# Substitutions in a minibinder for a DUF3303 protein

A phenylalanine, with its flat, water-avoiding ring, sits on a helix of our target, a DUF3303 domain-containing protein from Halobacteria. Around it are helical, strand and loop residues of mixed polarity.

The target sequence, possibly one domain of the protein: MLFLTYWKVNESMPVEDRNEIAMELTREQQFPPDGVELVRWDGTPDGWGIALMEADDFAAVNNALNMWRTAAGTSAFFEETKTAPAAPTEDIIAQQAAMLEDSPAE

The starting 92-residue minibinder: SDDDYVKLEQYDENTLTIEVKVDKKYMNFVYDIKKKEFNVPGEYFKVKKEDGKSKVIFKKDGNYIEVEVDDDGIVKVDVDGKKYEDSYDPPQ

Predicted starting complex, target first:
């Protein structure tokens, strides 16, 4: 199942501390954890980005994000995250069209 | 603390998220509504289920977050003694 995450780092945490956490999690192959495939991971210069993850359920994705939260100690690594199930937009449109044709009881 | 919140969101019939941002602590808890269980990593989290209530406790480096969900859909959150309450409509 595909999940799309928006993330924004906590800019109140010093960049050196954020970089140290990121190096620890990525160099030691802790992230992504077992059960999550990182399909795409993009950041911007403004400290936000996306992650596209394949996993069995939302809990697996959330546990992957919690690795970053628990690594950060007393300050939050993320200022914000938002995660949702994702599908190609064409498939969503096709599903909606099929429901309108086949579902007279609305 | 002026940006503090606890937010509930139900993504599907079985998935409730409980997002906690309080005193610069940020955690997101996932609750399986059908199984009445929290899905959490093993480290720093303890789960407990009794008498129609399910509880998770996150504890690390002096931070304490407790989340409890009951069968009536009442959600209680405790962050270092600061208490929050909200609810969702569970299936019958």
């Amino acid at each position: 199942m595909l999940f799309l995450t928006y993330w924004k780092v906590n800019e109140s945490m010093p960049v050196e501390d954020r970089n140290e956490i990121a190096m620890e999690l990525t160099r030691e192959q802790q992230f992504p954890p077992d059960g999550v495939e990182l399909v795409r991971w993009d950041g911007t210069p403004d400290g936000w980005g996306i992650a596209l993850m394949e996993a069995d359920d939302f809990a697996a994705v959330n546990n992957a994000l919690n690795m970053w939260r628990t690594a950060a100690g007393t300050s939050a690594f993320f200022e914000e995250t938002k995660t949702a199930p994702a599908a190609p937009t064409e498939d969503i449109i096709a599903q909606q069209a099929a429901m309108l044709e086949d579902s007279p009881a609305e | 603390s002026d940006d503090d919140y606890v937010k509930l969101e139900q993504y599907d019939e079985n998935t409730l998220t409980i997002e906690v941002k309080v005193d610069k602590k940020y955690m997101n808890f996932v609750y399986d509504i059908k199984k009445k269980e929290f899905n959490v990593p093993g480290e720093y989290f303890k789960v407990k289920k009794e008498d129609g209530k399910s509880k998770v406790i996150f504890k690390k480096d002096g931070n304490y977050i407790e989340v409890e969900v009951d069968d009536d859909g009442i959600v209680k959150v405790d962050v270092d003694g600061k208490k929050y309450e909200d609810s969702y409509d569970p299936p019958q």

All structures and binding effects here are computed, and only experiments could confirm them. Each step alters the best design so far, called the parent sequence. The starting design has no reliable pose on the target.

## K21->Y and N28->H

Binder K21 and N28 lie on neighbouring strands in the sequence, with no dependable contacts. Is the variant carrying K21->Y and N28->H predicted to bind more tightly than its parent?

No, predicted binding is weaker, and the parent sequence stays. The variant also lacks a reliable pose, so contacts cannot explain the drop.

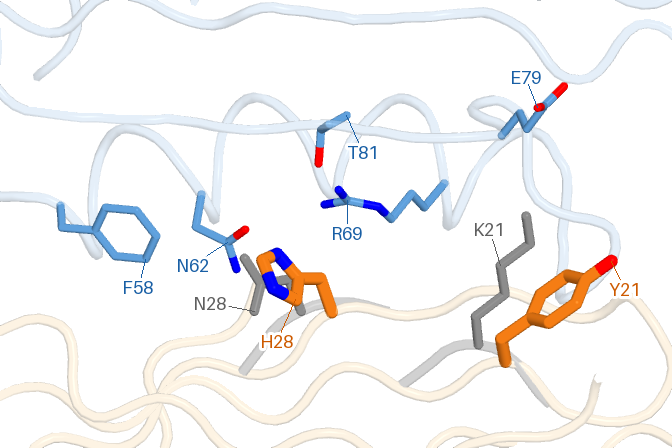
N28->H and K21->Y near target F58, N62, R69, E79 and T81, with old side chains gray, new ones orange and target residues blue. Only one of the repeated predictions is pictured each time, with dashes for its possible hydrogen bonds; a bond that most other predictions lack is treated as absent in the text.

## N28->I and K82->D

Binder K82, like N28, is a strand residue without a known partner. Could N28->I with K82->D give a tighter hold?

Yes, the modelled hold is far tighter, and both substitutions are kept. I28 rests against target N62 and R69, while its backbone hydrogen-bonds to N62 and N66. D82 makes no lasting contact. Isoleucine favors strands and may help seat this one, though neither substitution is tested alone.

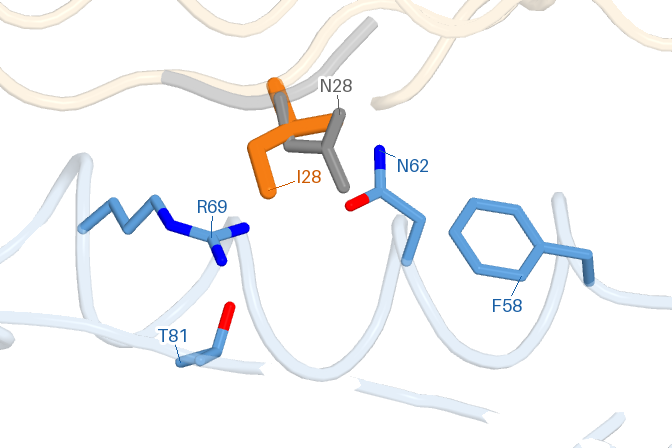
N28->I beside target F58, N62, R69 and T81.

## M27->S

Binder M27, in the same strand, lies against target N66 and R69. Is the M27->S variant a weaker or stronger partner?

Weaker, the prediction suggests, so M27 stays. Serine only grazes R69. Contacts appear with target T81, G73 and T74, but binder K24 loses its backbone hydrogen bond to A76, and I28 its bond to N66. Serine is probably too short to replace methionine's nonpolar surface.

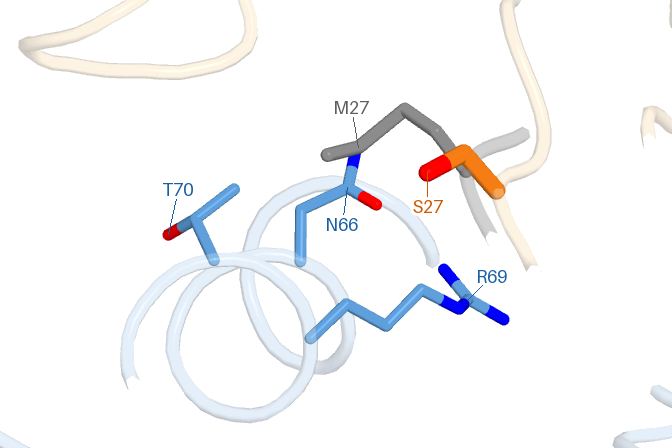
M27->S with target N66, R69 and T70.

## P41->M

Binder P41, in a loop, just brushes target N63 and N66. After P41->M, does the binder bind more or less avidly?

More avidly, by the computed estimate, and M41 joins the parent sequence. It nestles against target P33, N63 and M67. The long, flexible side chain seems to reach a largely nonpolar patch that proline's compact ring cannot.

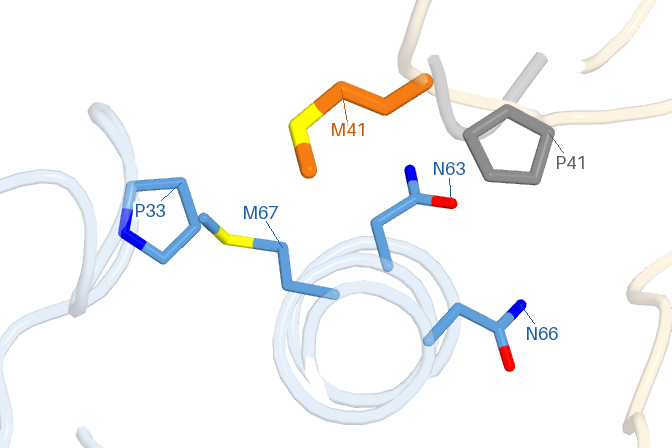
P41->M with target P33, N63, N66 and M67.

## M27->D and F45->Y

Binder M27 now covers target N66, R69 and T70, and loop residue F45 also leans on T70. Is M27->D with F45->Y enhancing, neutral or detrimental?

Strongly detrimental to predicted affinity, so both are dropped. Y45 still meets T70, but D27 hardly reaches N66 or R69. Binder Y11 gains target A84, while the I28 bond to N66, the N39 bond to target N63 and the M41 contact with P33 disappear. A negative charge near R69 apparently cannot replace packing, although Y45 may share the blame.

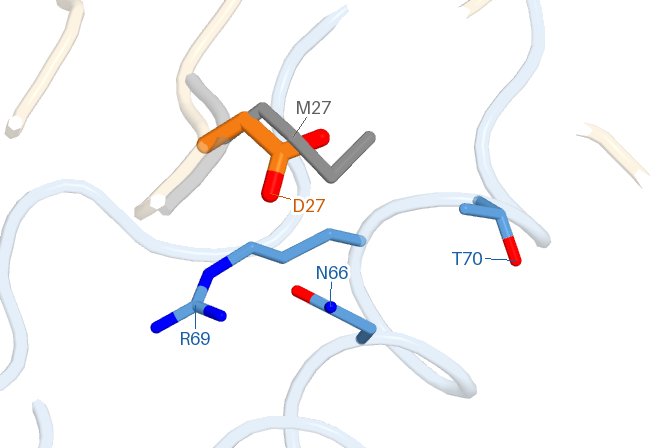
M27->D with target N66, R69 and T70.

## M27->K and V40->L

Binder M27 has the same partners, and loop residue V40 skims target N63. So, M27->K with V40->L: good idea or bad idea for binding?

Bad idea, in the model: binding drops sharply and the parent stands. K27 lies on R69 and T70 and hydrogen-bonds to the R69 backbone, while L40 only skims N62, N63 and N66. Binder N39 loses its bond to target N63, and M41 leaves P33 and M67. That disturbed loop may outweigh the new bond.

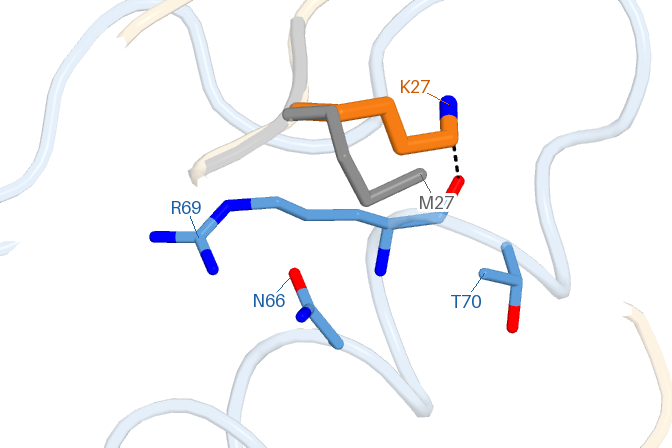
M27->K with target N66, R69 and T70.

## Y11->E and F45->L

Binder Y11, on the first strand, rests on target F58, and F45 on T70. Does the variant with Y11->E and F45->L bind more tightly than its parent?

No, computed binding is much weaker, and neither is kept. E11 has no stable contact and L45 scarcely meets T70. M41 gains a backbone bond to target N63 but loses P33 and M67, and the N39 bond goes too. Removing both aromatic rings plausibly costs too much packing.

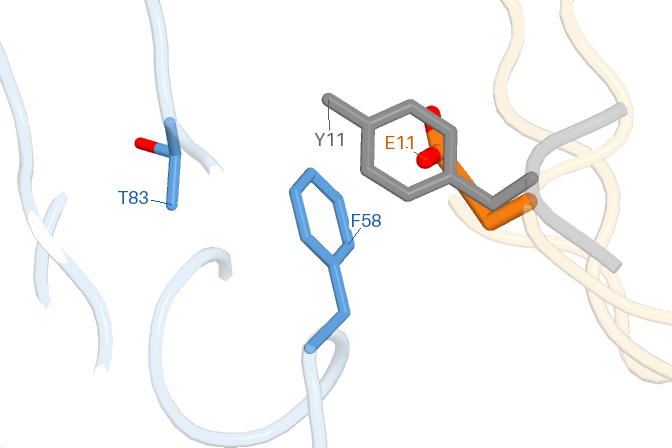
Y11->E with target F58 and T83.

## K21->R and Y26->K

Binder K21 hydrogen-bonds to the backbone of target E79. Y26 lies across F78, E79 and E80 and bonds to the T81 backbone. Could K21->R with Y26->K tighten the hold?

No, a looser hold is predicted, and the parent stays. R21 hardly touches E79. K26 bonds to that residue's backbone instead, but reproduces none of tyrosine's packing, which may be the greater loss.

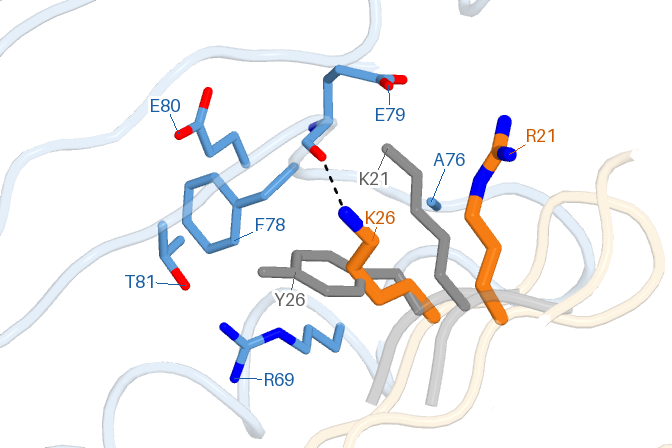
Y26->K and K21->R with target R69, A76 and F78 through T81.

## D23->K

Binder D23 sits in a loop without a regular target partner. Is the D23->K variant a weaker or stronger partner?

Apparently neither, as modelled, so D23 remains. K23 also finds no partner, which probably explains why reversing the charge matters so little.

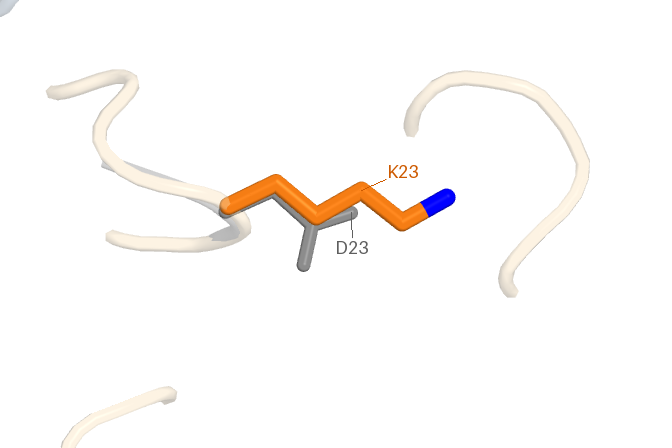
D23->K, with no target residue close enough to draw.

## Y44->I and K48->E

Binder loop residue Y44 brushes target T70, and strand residue K48 has no lasting contact. After Y44->I and K48->E, does the binder bind more or less avidly?

More avidly, the calculation suggests, and both are carried forward. I44 still only brushes T70 and E48 stays clear of the target, so the contacts do not explain the gain.

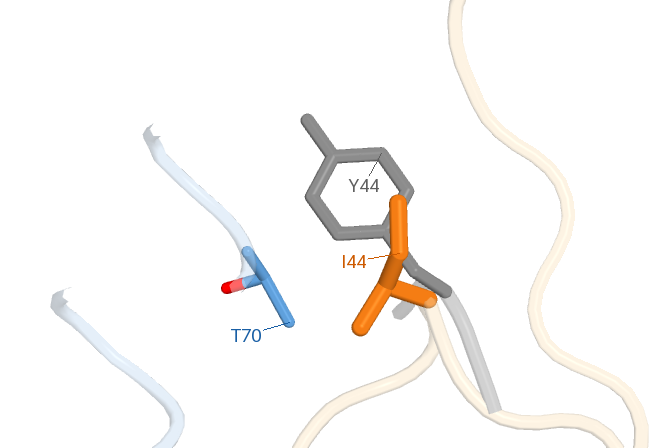
Y44->I beside target T70.

## I28->F

Binder I28 packs against target N62 and R69, with backbone bonds to N62 and N66. How would you classify I28->F: enhancing, neutral or detrimental?

Detrimental to predicted affinity, so I28 stays. F28 keeps those contacts and adds target F58, and binder K60 gains a bond to the A71 backbone. However, neighbouring M27 loses N66. The ring may be too bulky for the strand to sit as before.

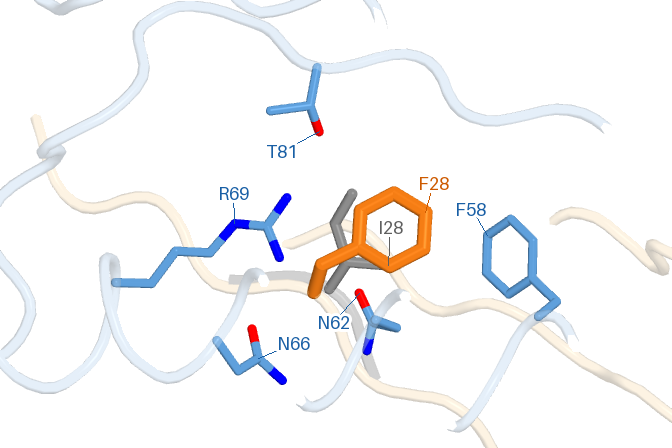
I28->F with target F58, N62, N66, R69 and T81.

## Y26->K and F58->Q

Binder Y26 spans target F78 through T81, and the binder's own F58, a strand residue, presses on target T70. Y26->K with F58->Q: good idea or bad idea?

Bad idea, as predicted binding falls steeply, and both are discarded. No reliable pose remains. Trading these rings for polar side chains probably weakens separate parts of the interface at once.

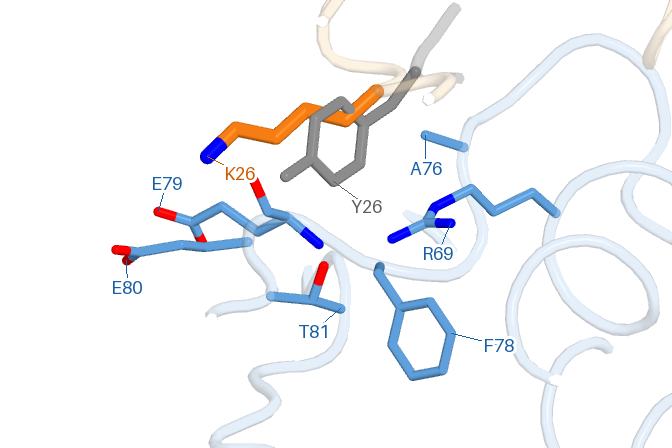
Y26->K laid onto the earlier design's pose, with target R69, A76 and F78 through T81.

## V30->A and F58->L

Binder V30, in a strand, contacts target F58, A59 and N62, while binder F58 meets T70. Does the variant with V30->A and F58->L bind more tightly than its parent?

Yes, it is predicted to, and it becomes the parent sequence. A30 touches only target F58, and L58 reaches both T70 and T74. Binder K25 gains T74, F45 gains N66 and K60 gains G73, although binder K60 and N63 lose bonds to the backbones of T70 and G73, respectively. Smaller nonpolar side chains may let the surfaces settle together, but the credit cannot be divided.

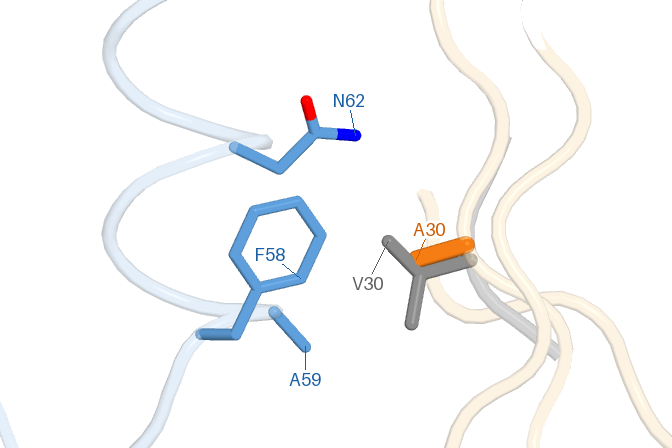
V30->A with target F58, A59 and N62.

## K24->E and F45->H

Binder K24, in a loop, shares a backbone hydrogen bond with target A76, and F45 covers N66 and T70. Could K24->E with F45->H give a tighter hold?

No, the computed hold is far looser, and the parent stays. E24 keeps the backbone bond, but H45 has no steady contact. Binder I44 loses T70 and N39 loses its bond to target N63. The more polar ring at 45 is the likelier culprit, though it is not tested alone.

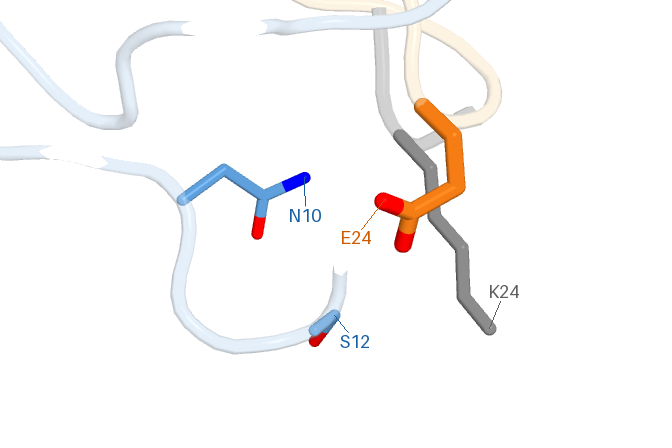
K24->E with target N10 and S12.

## V40->F and N63->H

Binder V40 skims target N63, while the binder's own N63, on a strand, rests on target T74. Is the variant with V40->F and N63->H a weaker or stronger partner?

Much weaker, by prediction, so neither is kept. Both new residues make much the same contacts as the old. Yet binder N39 loses its bond to target N63, and M41 loses that residue and P33. Bulk at 40 may displace its loop neighbours, as leucine might have earlier.

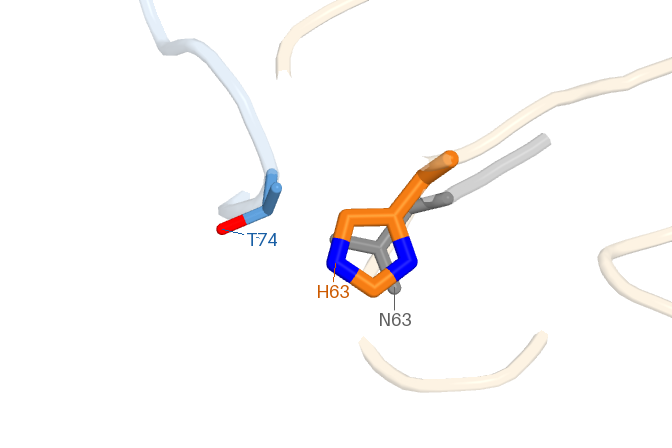
Binder N63->H beside target T74.

## A30->H and V40->Q

Binder A30 sits against target F58, and V40 lightly touches target N63. After A30->H and V40->Q, does the binder bind more or less avidly?

Far less avidly, in the model, and the parent stands. The variant has no dependable pose. Histidine may crowd position 30, or glutamine may unsettle the loop.

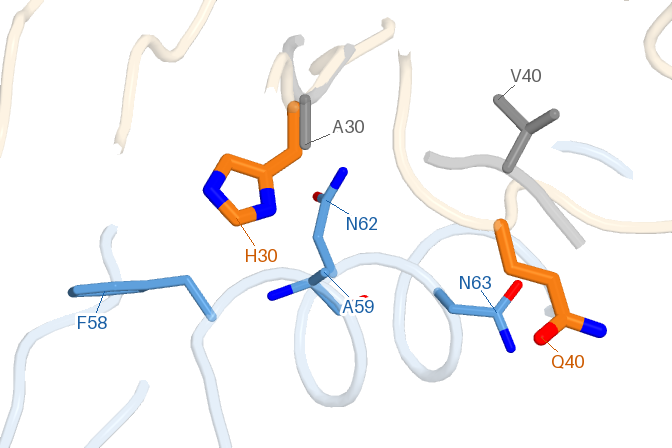
A30->H and V40->Q with target F58, A59, N62 and N63.

## I44->V and F45->L

Binder I44 now packs against target T70, and F45 against N66 and T70. Is I44->V with F45->L enhancing, neutral or detrimental?

Strongly detrimental to computed affinity, so both are dropped. No trustworthy pose is found. The substitutions look conservative, but together they may remove too much of the surface covering T70.

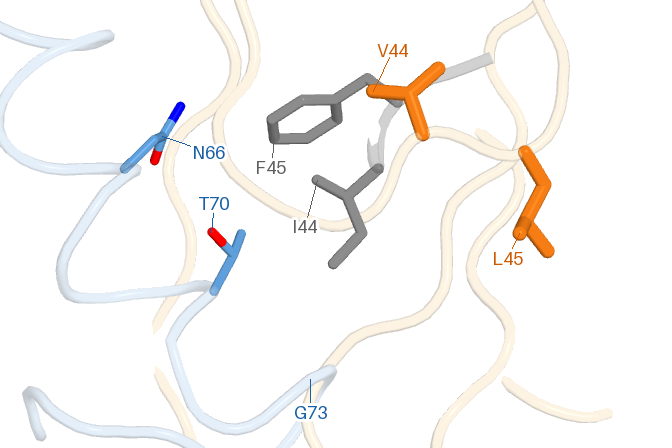
I44->V and F45->L laid onto the earlier design's pose, with target N66, T70 and G73.

## M27->N and A30->L

Binder M27 lies along target N66, R69 and T70, and A30 against F58. What about M27->N with A30->L: good idea or bad idea?

Bad idea, with a large predicted drop, and the parent stays. The pose becomes uncertain. Asparagine likely lacks methionine's nonpolar reach, and leucine may be too large at 30.

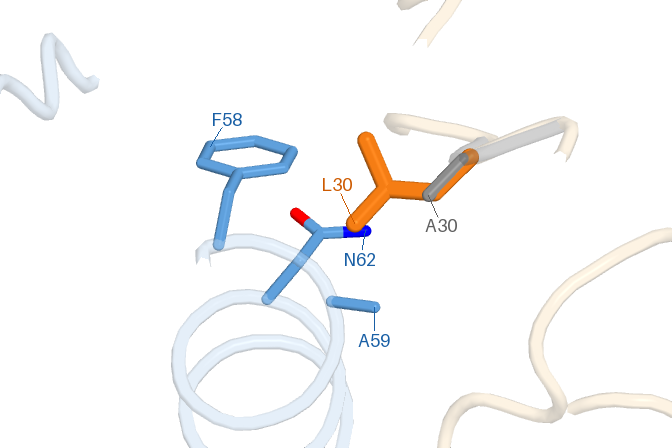
A30->L laid onto the earlier design's pose, with target F58, A59 and N62.

## I28->K and F29->Y

Binder I28 contacts target N62, N66 and R69, while adjacent F29 just grazes N62. Does the variant with I28->K and F29->Y bind more tightly than its parent?

No, predicted binding is far weaker, and both are discarded. There is no reliable pose to inspect. Lysine would put a positive charge near target R69, a plausible penalty, though Y29 could contribute.

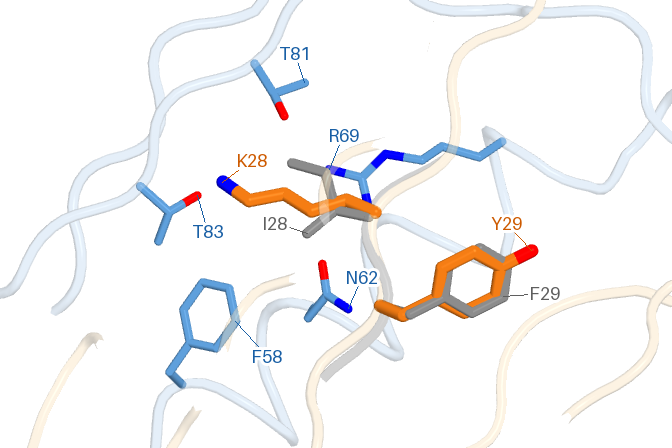
I28->K and F29->Y laid onto the earlier design's pose, with target F58, N62, R69, T81 and T83.

## The resulting design

The best design overall carries N28->I, V30->A, P41->M, Y44->I, K48->E, F58->L and K82->D. It is predicted to bind far better than the start, with a confidently modelled interface.

Its sequence: SDDDYVKLEQYDENTLTIEVKVDKKYMIFAYDIKKKEFNVMGEIFKVEKEDGKSKVILKKDGNYIEVEVDDDGIVKVDVDGDKYEDSYDPPQ

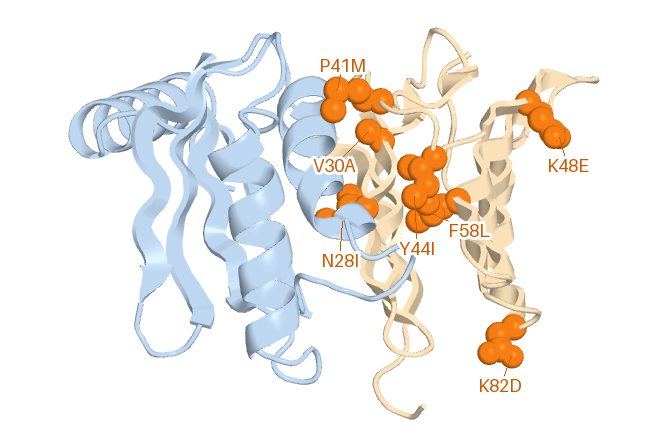
The final complex, with the target pale blue, the binder pale orange and side chains that differ from the start as orange spheres.

## What this target wants

The predictions favor nonpolar side chains of the right size along the target's helical stretch from F58 to T70. Binder position 27 suits methionine, lying over N66, R69 and T70. Position 28 suits isoleucine, with its backbone bonded to N62 and N66. Position 41 suits a methionine that reaches target P33 and M67. Binder I44, F45 and L58 gather around T70, while Y11, T17 and a small A30 meet target F58.

Binder Y26 supplies an aromatic surface across target F78 to E80 and a bond to T81. The model also retains hydrogen bonds from binder K21 to E79, K24 to A76, Y11 to T83 and N39 to target N63.

The predictions argue against serine at 27 and a bulky ring at 28. With less certainty, since these changes come in pairs, they also disfavor other polar or charged residues at 27 and 28, larger side chains at 30 and 40, and replacing Y11, Y26 or F45. A new contact is worth little if its neighbours lose theirs.